# Substitutions in a nanobody designed against a YigZ family protein

Target, a YigZ family protein: MQTSYKTVYAGGTSEIIEKKSRFIATVIPIKSEEEALSFIEQMKKKNWDASHNCSAYVLGLNQELQRCSDDGEPSKTAGRPMLDILLGEGIHNTAVVVTRYFGGTLLGTGGLVRAYQSAAKEGLANSIIIEKHFGKQYEITTDYNGIGKLQYIAGTMNLTILSTDYTDIVKATLLIPPDAFGSFQKKITEATNGRAVMEELADVYYAFLDQEILIENA

Starting nanobody, numbered sequentially along the chain: QVQLVESGGGLVQAGGSLTLSCVASGRIFRRNLMGWFRQAPGKEREFVAAIDWVIDETNYADSVKGRFTISRDDAKNTVYLQMNSLKPEETAVYYCAAGNEFTFGSTAENYAYWGQGTQVTVSS

The two are predicted to dock like this:
Amino acid sequence: MQTSYKTVYAGGTSEIIEKKSRFIATVIPIKSEEEALSFIEQMKKKNWDASHNCSAYVLGLNQELQRCSDDGEPSKTAGRPMLDILLGEGIHNTAVVVTRYFGGTLLGTGGLVRAYQSAAKEGLANSIIIEKHFGKQYEITTDYNGIGKLQYIAGTMNLTILSTDYTDIVKATLLIPPDAFGSFQKKITEATNGRAVMEELADVYYAFLDQEILIENA
Amino acid sequence: QVQLVESGGGLVQAGGSLTLSCVASGRIFRRNLMGWFRQAPGKEREFVAAIDWVIDETNYADSVKGRFTISRDDAKNTVYLQMNSLKPEETAVYYCAAGNEFTFGSTAENYAYWGQGTQVTVSS
Repeated sequence: MQTSYKTVYAGGTSEIIEKKSRFIATVIPIKSEEEALSFIEQMKKKNWDASHNCSAYVLGLNQELQRCSDDGEPSKTAGRPMLDILLGEGIHNTAVVVTRYFGGTLLGTGGLVRAYQSAAKEGLANSIIIEKHFGKQYEITTDYNGIGKLQYIAGTMNLTILSTDYTDIVKATLLIPPDAFGSFQKKITEATNGRAVMEELADVYYAFLDQEILIENA
Repeated sequence: QVQLVESGGGLVQAGGSLTLSCVASGRIFRRNLMGWFRQAPGKEREFVAAIDWVIDETNYADSVKGRFTISRDDAKNTVYLQMNSLKPEETAVYYCAAGNEFTFGSTAENYAYWGQGTQVTVSS
């Protein structure tokens, strides 16, 4: 199971011009195929006077749902190239429409592939992309002798301490990825002679944006 | 920590106008989708309006089309709801919301961030 993936936090747009044709990319995050189809339909309605509204989208933690459309361009010259950009960038839960206004000069098959890929790539570059991680929140209860050891272990394992509450005992909340749990548990148990108590709180997805942590329940 | 702050609510006579404001933190404001919902006493929260600036679209509940306008000011991280020709049945708490993921529409499930709400009262 993949424990992290990239997705779009906020979509963006781009425009490129090739041989007088305009290729306008619009990128959005999606949660379902219904959202992708609704997005594509709205783009076709808004840009009814465009020559083509080509699309691609991917969904799922393993990018398992993949769709694309050439919308009247020659087969596999638009939708598939755009989808390949999403897959190659490792992007999940994202849809792209590239709207073309024909400029009077034909591009040939290779020119079309390059134009649609370039538009999609630039649209993604103008989007805000985050990496979401799966992890578990744990509350660690220990004494004042144990908190320094906990902080050292978390630091060396590059784990995030969300908060620490100092009363007559110390309670710290950590984010622990599944693949780090066994190692962390062993280290804290040994360092505190079994006195630290761990309690699982929640399964979460978390990401870092502008040095802030974004947390959501899984 | 308050992420979305509504203001501009109050008492207004039927047929009058009111402008609501929603100031968002920079992170929240960068979401593509922002919207307004309202909840009258004893009723479920209902969609009023949404704006998506990536696809350059606005969407309105049928009951407010032609009377309400949603807009945004990027310099102030603010979304506005201009409400004209107000009716007594539009008395409600109005909520600003920001999308967790990009979606079109009227479904509250597609909004991850919510303000505390501002009261609008329309007298007859």

All structures and binding effects described here came from computation rather than experiment.

## I55W/E101D

The interaction made by the I55W/E101D mutant was predicted to be far weaker than that of the starting template. Binder I55 (CDR2) had rested against target F39 and M43, and binder E101 (CDR3) had formed a salt bridge with target K132. The mutant could not be placed reliably. Tryptophan may have been too bulky beside the target helix, but neither substitution was tested alone.

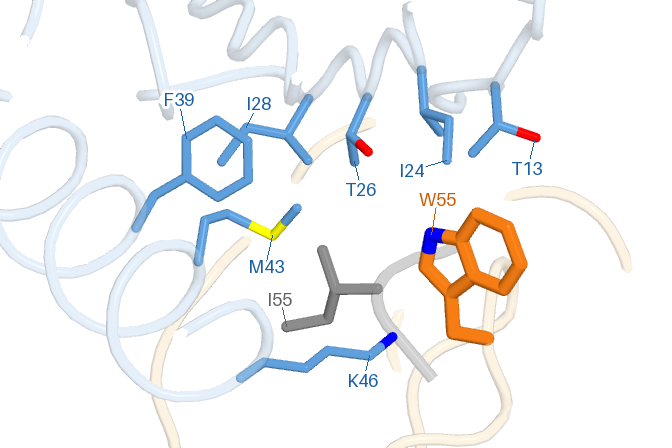
I55W overlaid on the template pose near target F39, M43 and K46, with the old side chain gray, the new one orange and target residues blue. Only one of the repeated predictions is pictured each time, with dashes for its possible hydrogen bonds; some don't hold up in repeat predictions, and the text doesn't count them.

## R30Y/F102L

When R30Y/F102L was made, predicted binding fell sharply. Binder R30 (CDR1) had contacted target I128 and paired with D210, while binder F102 lay against target I28. Tyrosine removed a charge and leucine reduced the nonpolar surface, but no dependable model emerged to show which mattered.

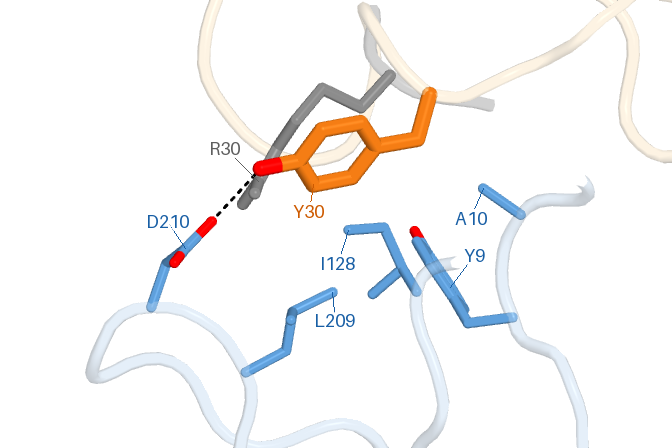
R30Y near target Y9, I128 and D210.

## I28L/R31A/F102L

With I28L/R31A/F102L applied, binding was expected to be greatly reduced. Binder I28 had only grazed target Y9, whereas binder R31 had leaned on Y9 and hydrogen-bonded to its backbone. Alanine's methyl group could hardly replace either interaction, although the pose was uncertain and F102L also altered a contact residue.

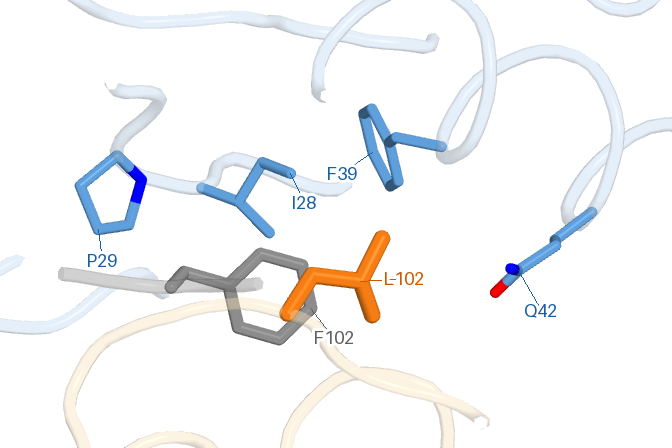
F102L near target I28, P29 and F39.

## R27Y/R31Q/N32E

Under R27Y/R31Q/N32E, modelled binding was much worse, and no convincing pose remained. Binder R27 had formed a salt bridge with target E212, R31 had held target Y9, and N32 had hydrogen-bonded to the backbone of target G11. Removing both arginines while adding a carboxylate probably suited CDR1 poorly to the target's acidic D210 and E212.

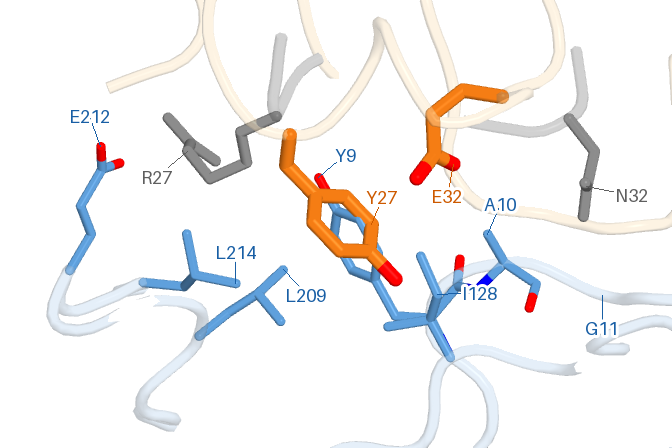
R27Y and N32E overlaid on the template pose near target Y9, G11 and E212.

## E101R/A112D

Introduced into the binder, E101R/A112D improved the predicted affinity, and this mutant became the template. Binder R101 exchanged the glutamate's salt bridge to target K132 for one to E35, and stayed against target K31 despite their like charges. Binder R27 also gained packing with target Y9, and T103 with target S38. Position 112 made no lasting contact before or after, so E101R seemed the likelier contributor.

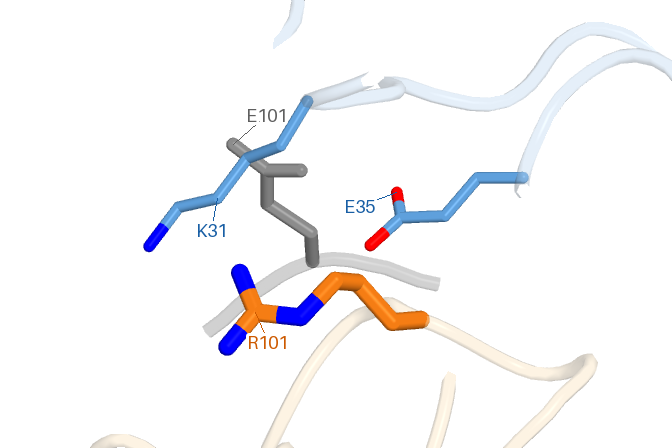
E101R near target K31 and E35, with the previous binder overlaid on the new pose.

## R31F/D56Y

The R31F/D56Y mutant roughly kept the template's computed binding strength and was not carried forward. Binder F31 lost the arginine's hold on target Y9, and Y56 only brushed target T13 and K46. New contacts may have compensated: binder N100 met target Y9, and R30 hydrogen-bonded to the backbone of target N126.

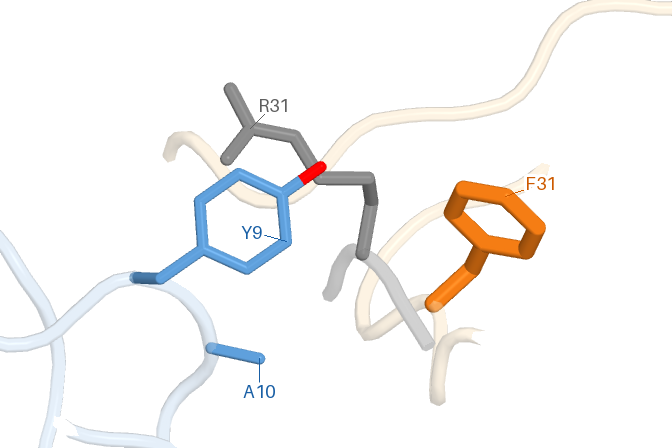
R31F near target Y9 and A10.

## R30Y/R101E

Making R30Y/R101E lowered predicted binding. Binder Y30 retained the contact with target I128, added Y9 and L209, and hydrogen-bonded to D210. However, the restored binder E101 lost the salt bridge to target E35 and scarcely reached it. The extra aromatic packing apparently did not offset this charge reversal.

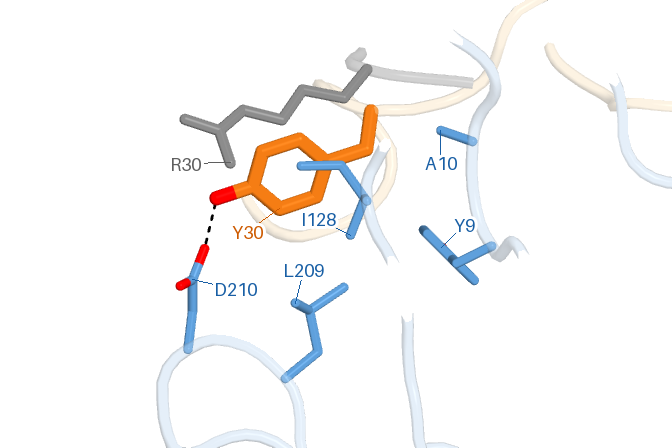
R30Y near target Y9, I128, L209 and D210.

## V54H/I55F/T103N

With V54H/I55F/T103N applied, modelled binding was severely reduced, and the binder's placement became unreliable. Binder V54 had sat against target G11 and G12, I55 against target F39 and M43, and T103 against target S38. As with I55W, bulkier rings at the CDR2 tip may have crowded the target surface.

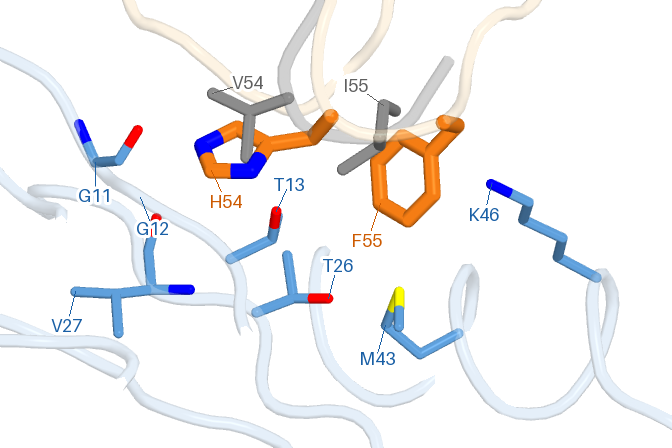
V54H and I55F near target G11, G12, M43 and K46.

## R27D/R30F

Under R27D/R30F, predicted binding was far worse, with no well-defined complex. Binder R27 had contacted target Y9, L209 and L214 and paired with E212, while binder R30 lay on target I128. Aspartate would shorten the reach of position 27 and face a like charge, and phenylalanine removed another positive charge nearby.

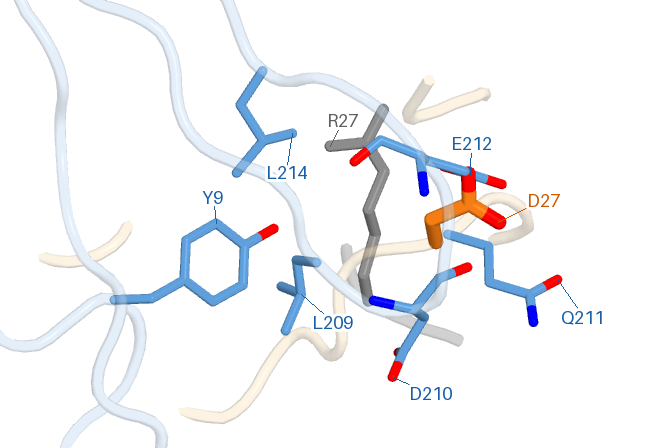
R27D overlaid on the template pose near target Y9, D210 and E212.

## R31I/F102L

Introducing R31I/F102L compromised the computed affinity. Binder L102 settled against target I28 and F39, whereas F102 had only skimmed target Q42 in this template. Binder I31 lost target Y9, as did R27. Similar losses had been tolerated in R31F/D56Y, so the contacts did not fully explain the decline.

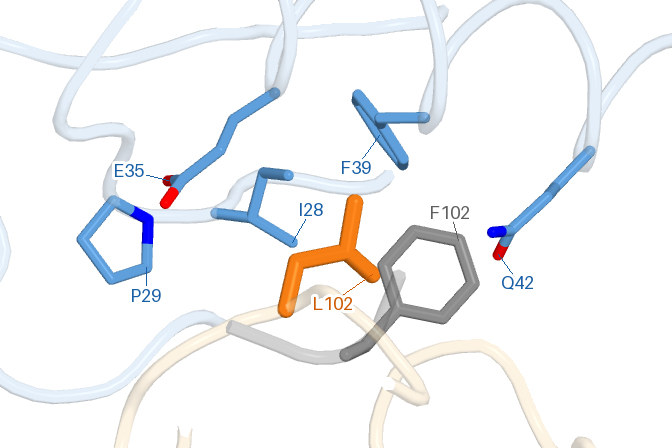
F102L near target I28, F39 and Q42.

## V54N/R101Q

The V54N/R101Q interaction was predicted to be about as strong as that of the template, which was retained. Where V54 had offered only packing, binder N54 hydrogen-bonded to the backbone of target G11, G12 and T13. Binder Q101 replaced the salt bridge to target E35 with a hydrogen bond, suggesting that a neutral donor could serve there.

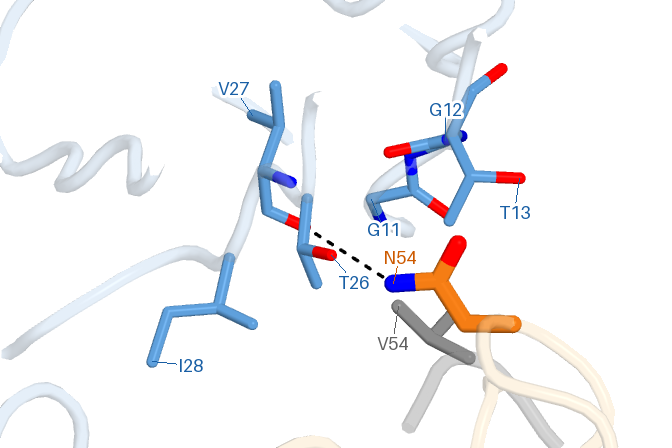
V54N near target G11, G12 and T13.

## N32I/N100D

When N32I/N100D was made, predicted binding rose greatly, giving a new template. The pose shifted, and binder residue 32 moved from target A10 and G11 to I28 and P29, a nonpolar patch suited to isoleucine. Binder residue 100 traded contact with target P29 for a salt bridge to K31, and binder R27 gained one to target D210. The contributions of the two substitutions were not separated.

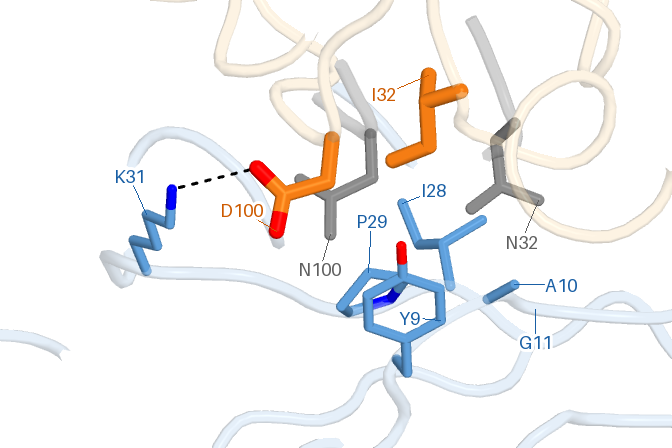
N32I and N100D near target I28, P29 and K31.

## I32P/W53R/D100S

With I32P/W53R/D100S applied, binding was expected to be much reduced. Binder W53 had covered target G11, T13, T26 and I28, but arginine found no stable partner. In a shifted pose, binder P32 met target A10 instead of I28 and P29, and S100 lost the salt bridge to target K31. The loss of hydrophobic packing was a plausible cause.

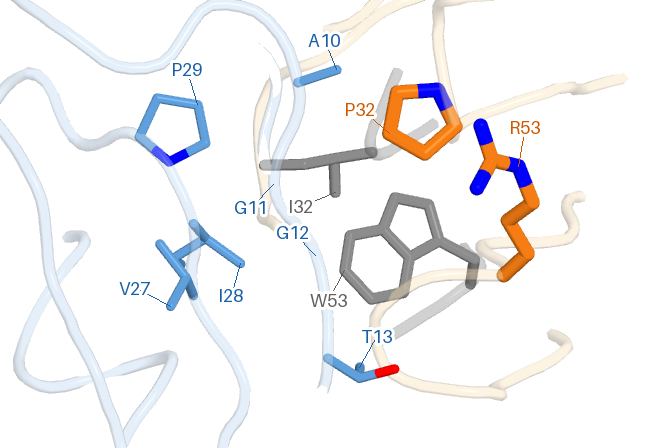
W53R and I32P near target A10, G11, T13, I28 and P29.

## R31L/I55D/D56W

Under R31L/I55D/D56W, computed binding was far poorer, and no trustworthy pose was found. Binder R31 had held target Y9, I55 had lain along target Q42 and K46, and D56 had been marginal. Since positions 31 and 56 had tolerated other replacements, suspicion fell on I55D, which put a short, charged side chain at a packing site.

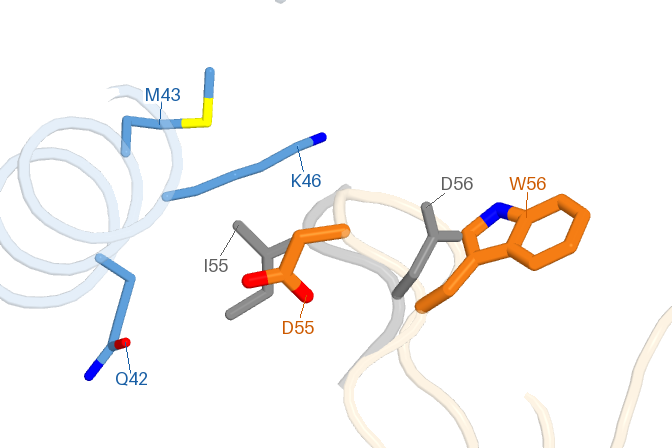
I55D and D56W overlaid on the template pose near target Q42, M43 and K46.

## R30N/D100N

Introduced into the binder, R30N/D100N severely compromised the predicted affinity. Binder R30 had hydrogen-bonded to the backbones of target G11 and N126 and rested on I128; the shorter asparagine kept none of this. Binder N100 exchanged the salt bridge to target K31 for a hydrogen bond to the Y9 backbone. The pose shifted, and binder R27 and R31 lost their hydrogen bonds to target Y9.

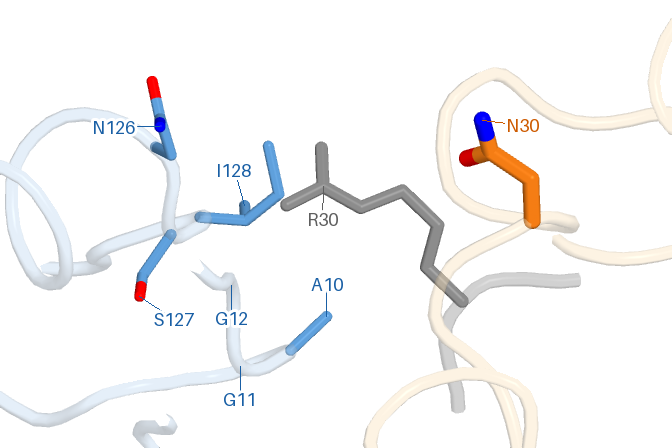
R30N near target G11, N126 and I128.

## D100N/F104H/N110D

The D100N/F104H/N110D mutant gained predicted binding strength over the template and replaced it. Binder N100 again gave up the salt bridge to target K31, instead bonding to the Y9 backbone and touching P29. Binder positions 104 and 110 made no persistent contact before or after, so the contacts did not clearly explain the gain. The result suggested that the salt bridge was dispensable and that R30N had been the damaging substitution in R30N/D100N.

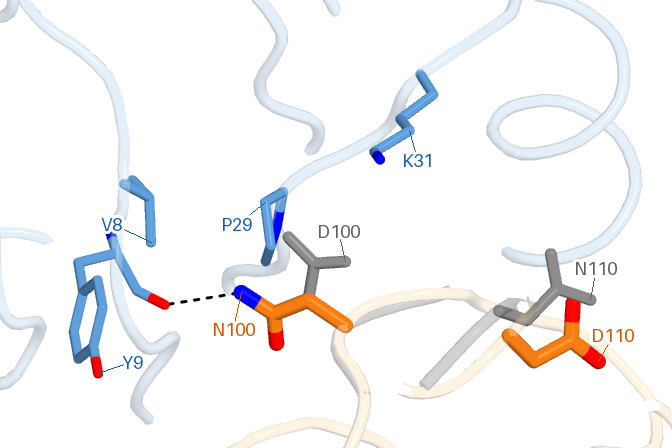
D100N and N110D shown with target Y9, P29 and K31.

## Final design: N32I/E101R/F104H/N110D/A112D

The last template was the best design overall and was predicted to bind far better than the starting nanobody.

Final sequence: QVQLVESGGGLVQAGGSLTLSCVASGRIFRRILMGWFRQAPGKEREFVAAIDWVIDETNYADSVKGRFTISRDDAKNTVYLQMNSLKPEETAVYYCAAGNRFTHGSTAEDYDYWGQGTQVTVSS

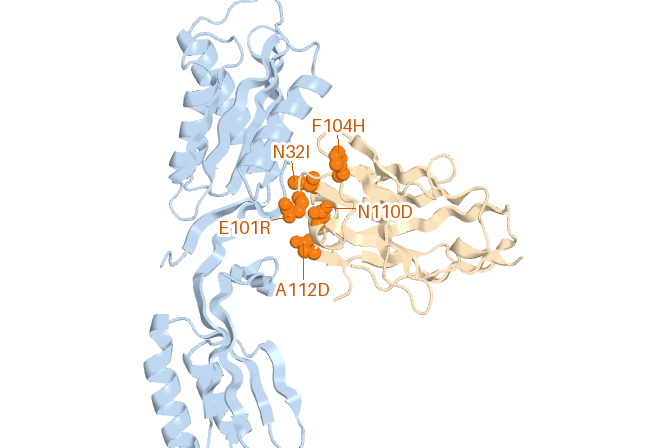
The final complex, with the target pale blue, the binder pale orange and side chains that differ from the start as orange spheres.

The predictions favored long, positively charged side chains in CDR1, although every positional preference was inferred from combined substitutions. Binder R27 engaged target Y9, D210 and E212, and binder R30 spanned the backbones of target G11 and N126. Binder R31 also held target Y9 but appeared more replaceable.

Target I28 and its neighbors favored hydrophobic partners, supplied by binder I32, W53 and F102, while the aliphatic binder I55 lay along target Q42 and K46. Target E35 favored a hydrogen-bond donor at binder position 101, either arginine or glutamine. Binder position 100 accepted asparagine or aspartate, and position 54 valine or asparagine.

The models argued against acidic residues at binder positions 27, 32, 55 and 101, bulky rings at 54 and 55, shortening R30, and giving up the nonpolar packing of I32 and W53.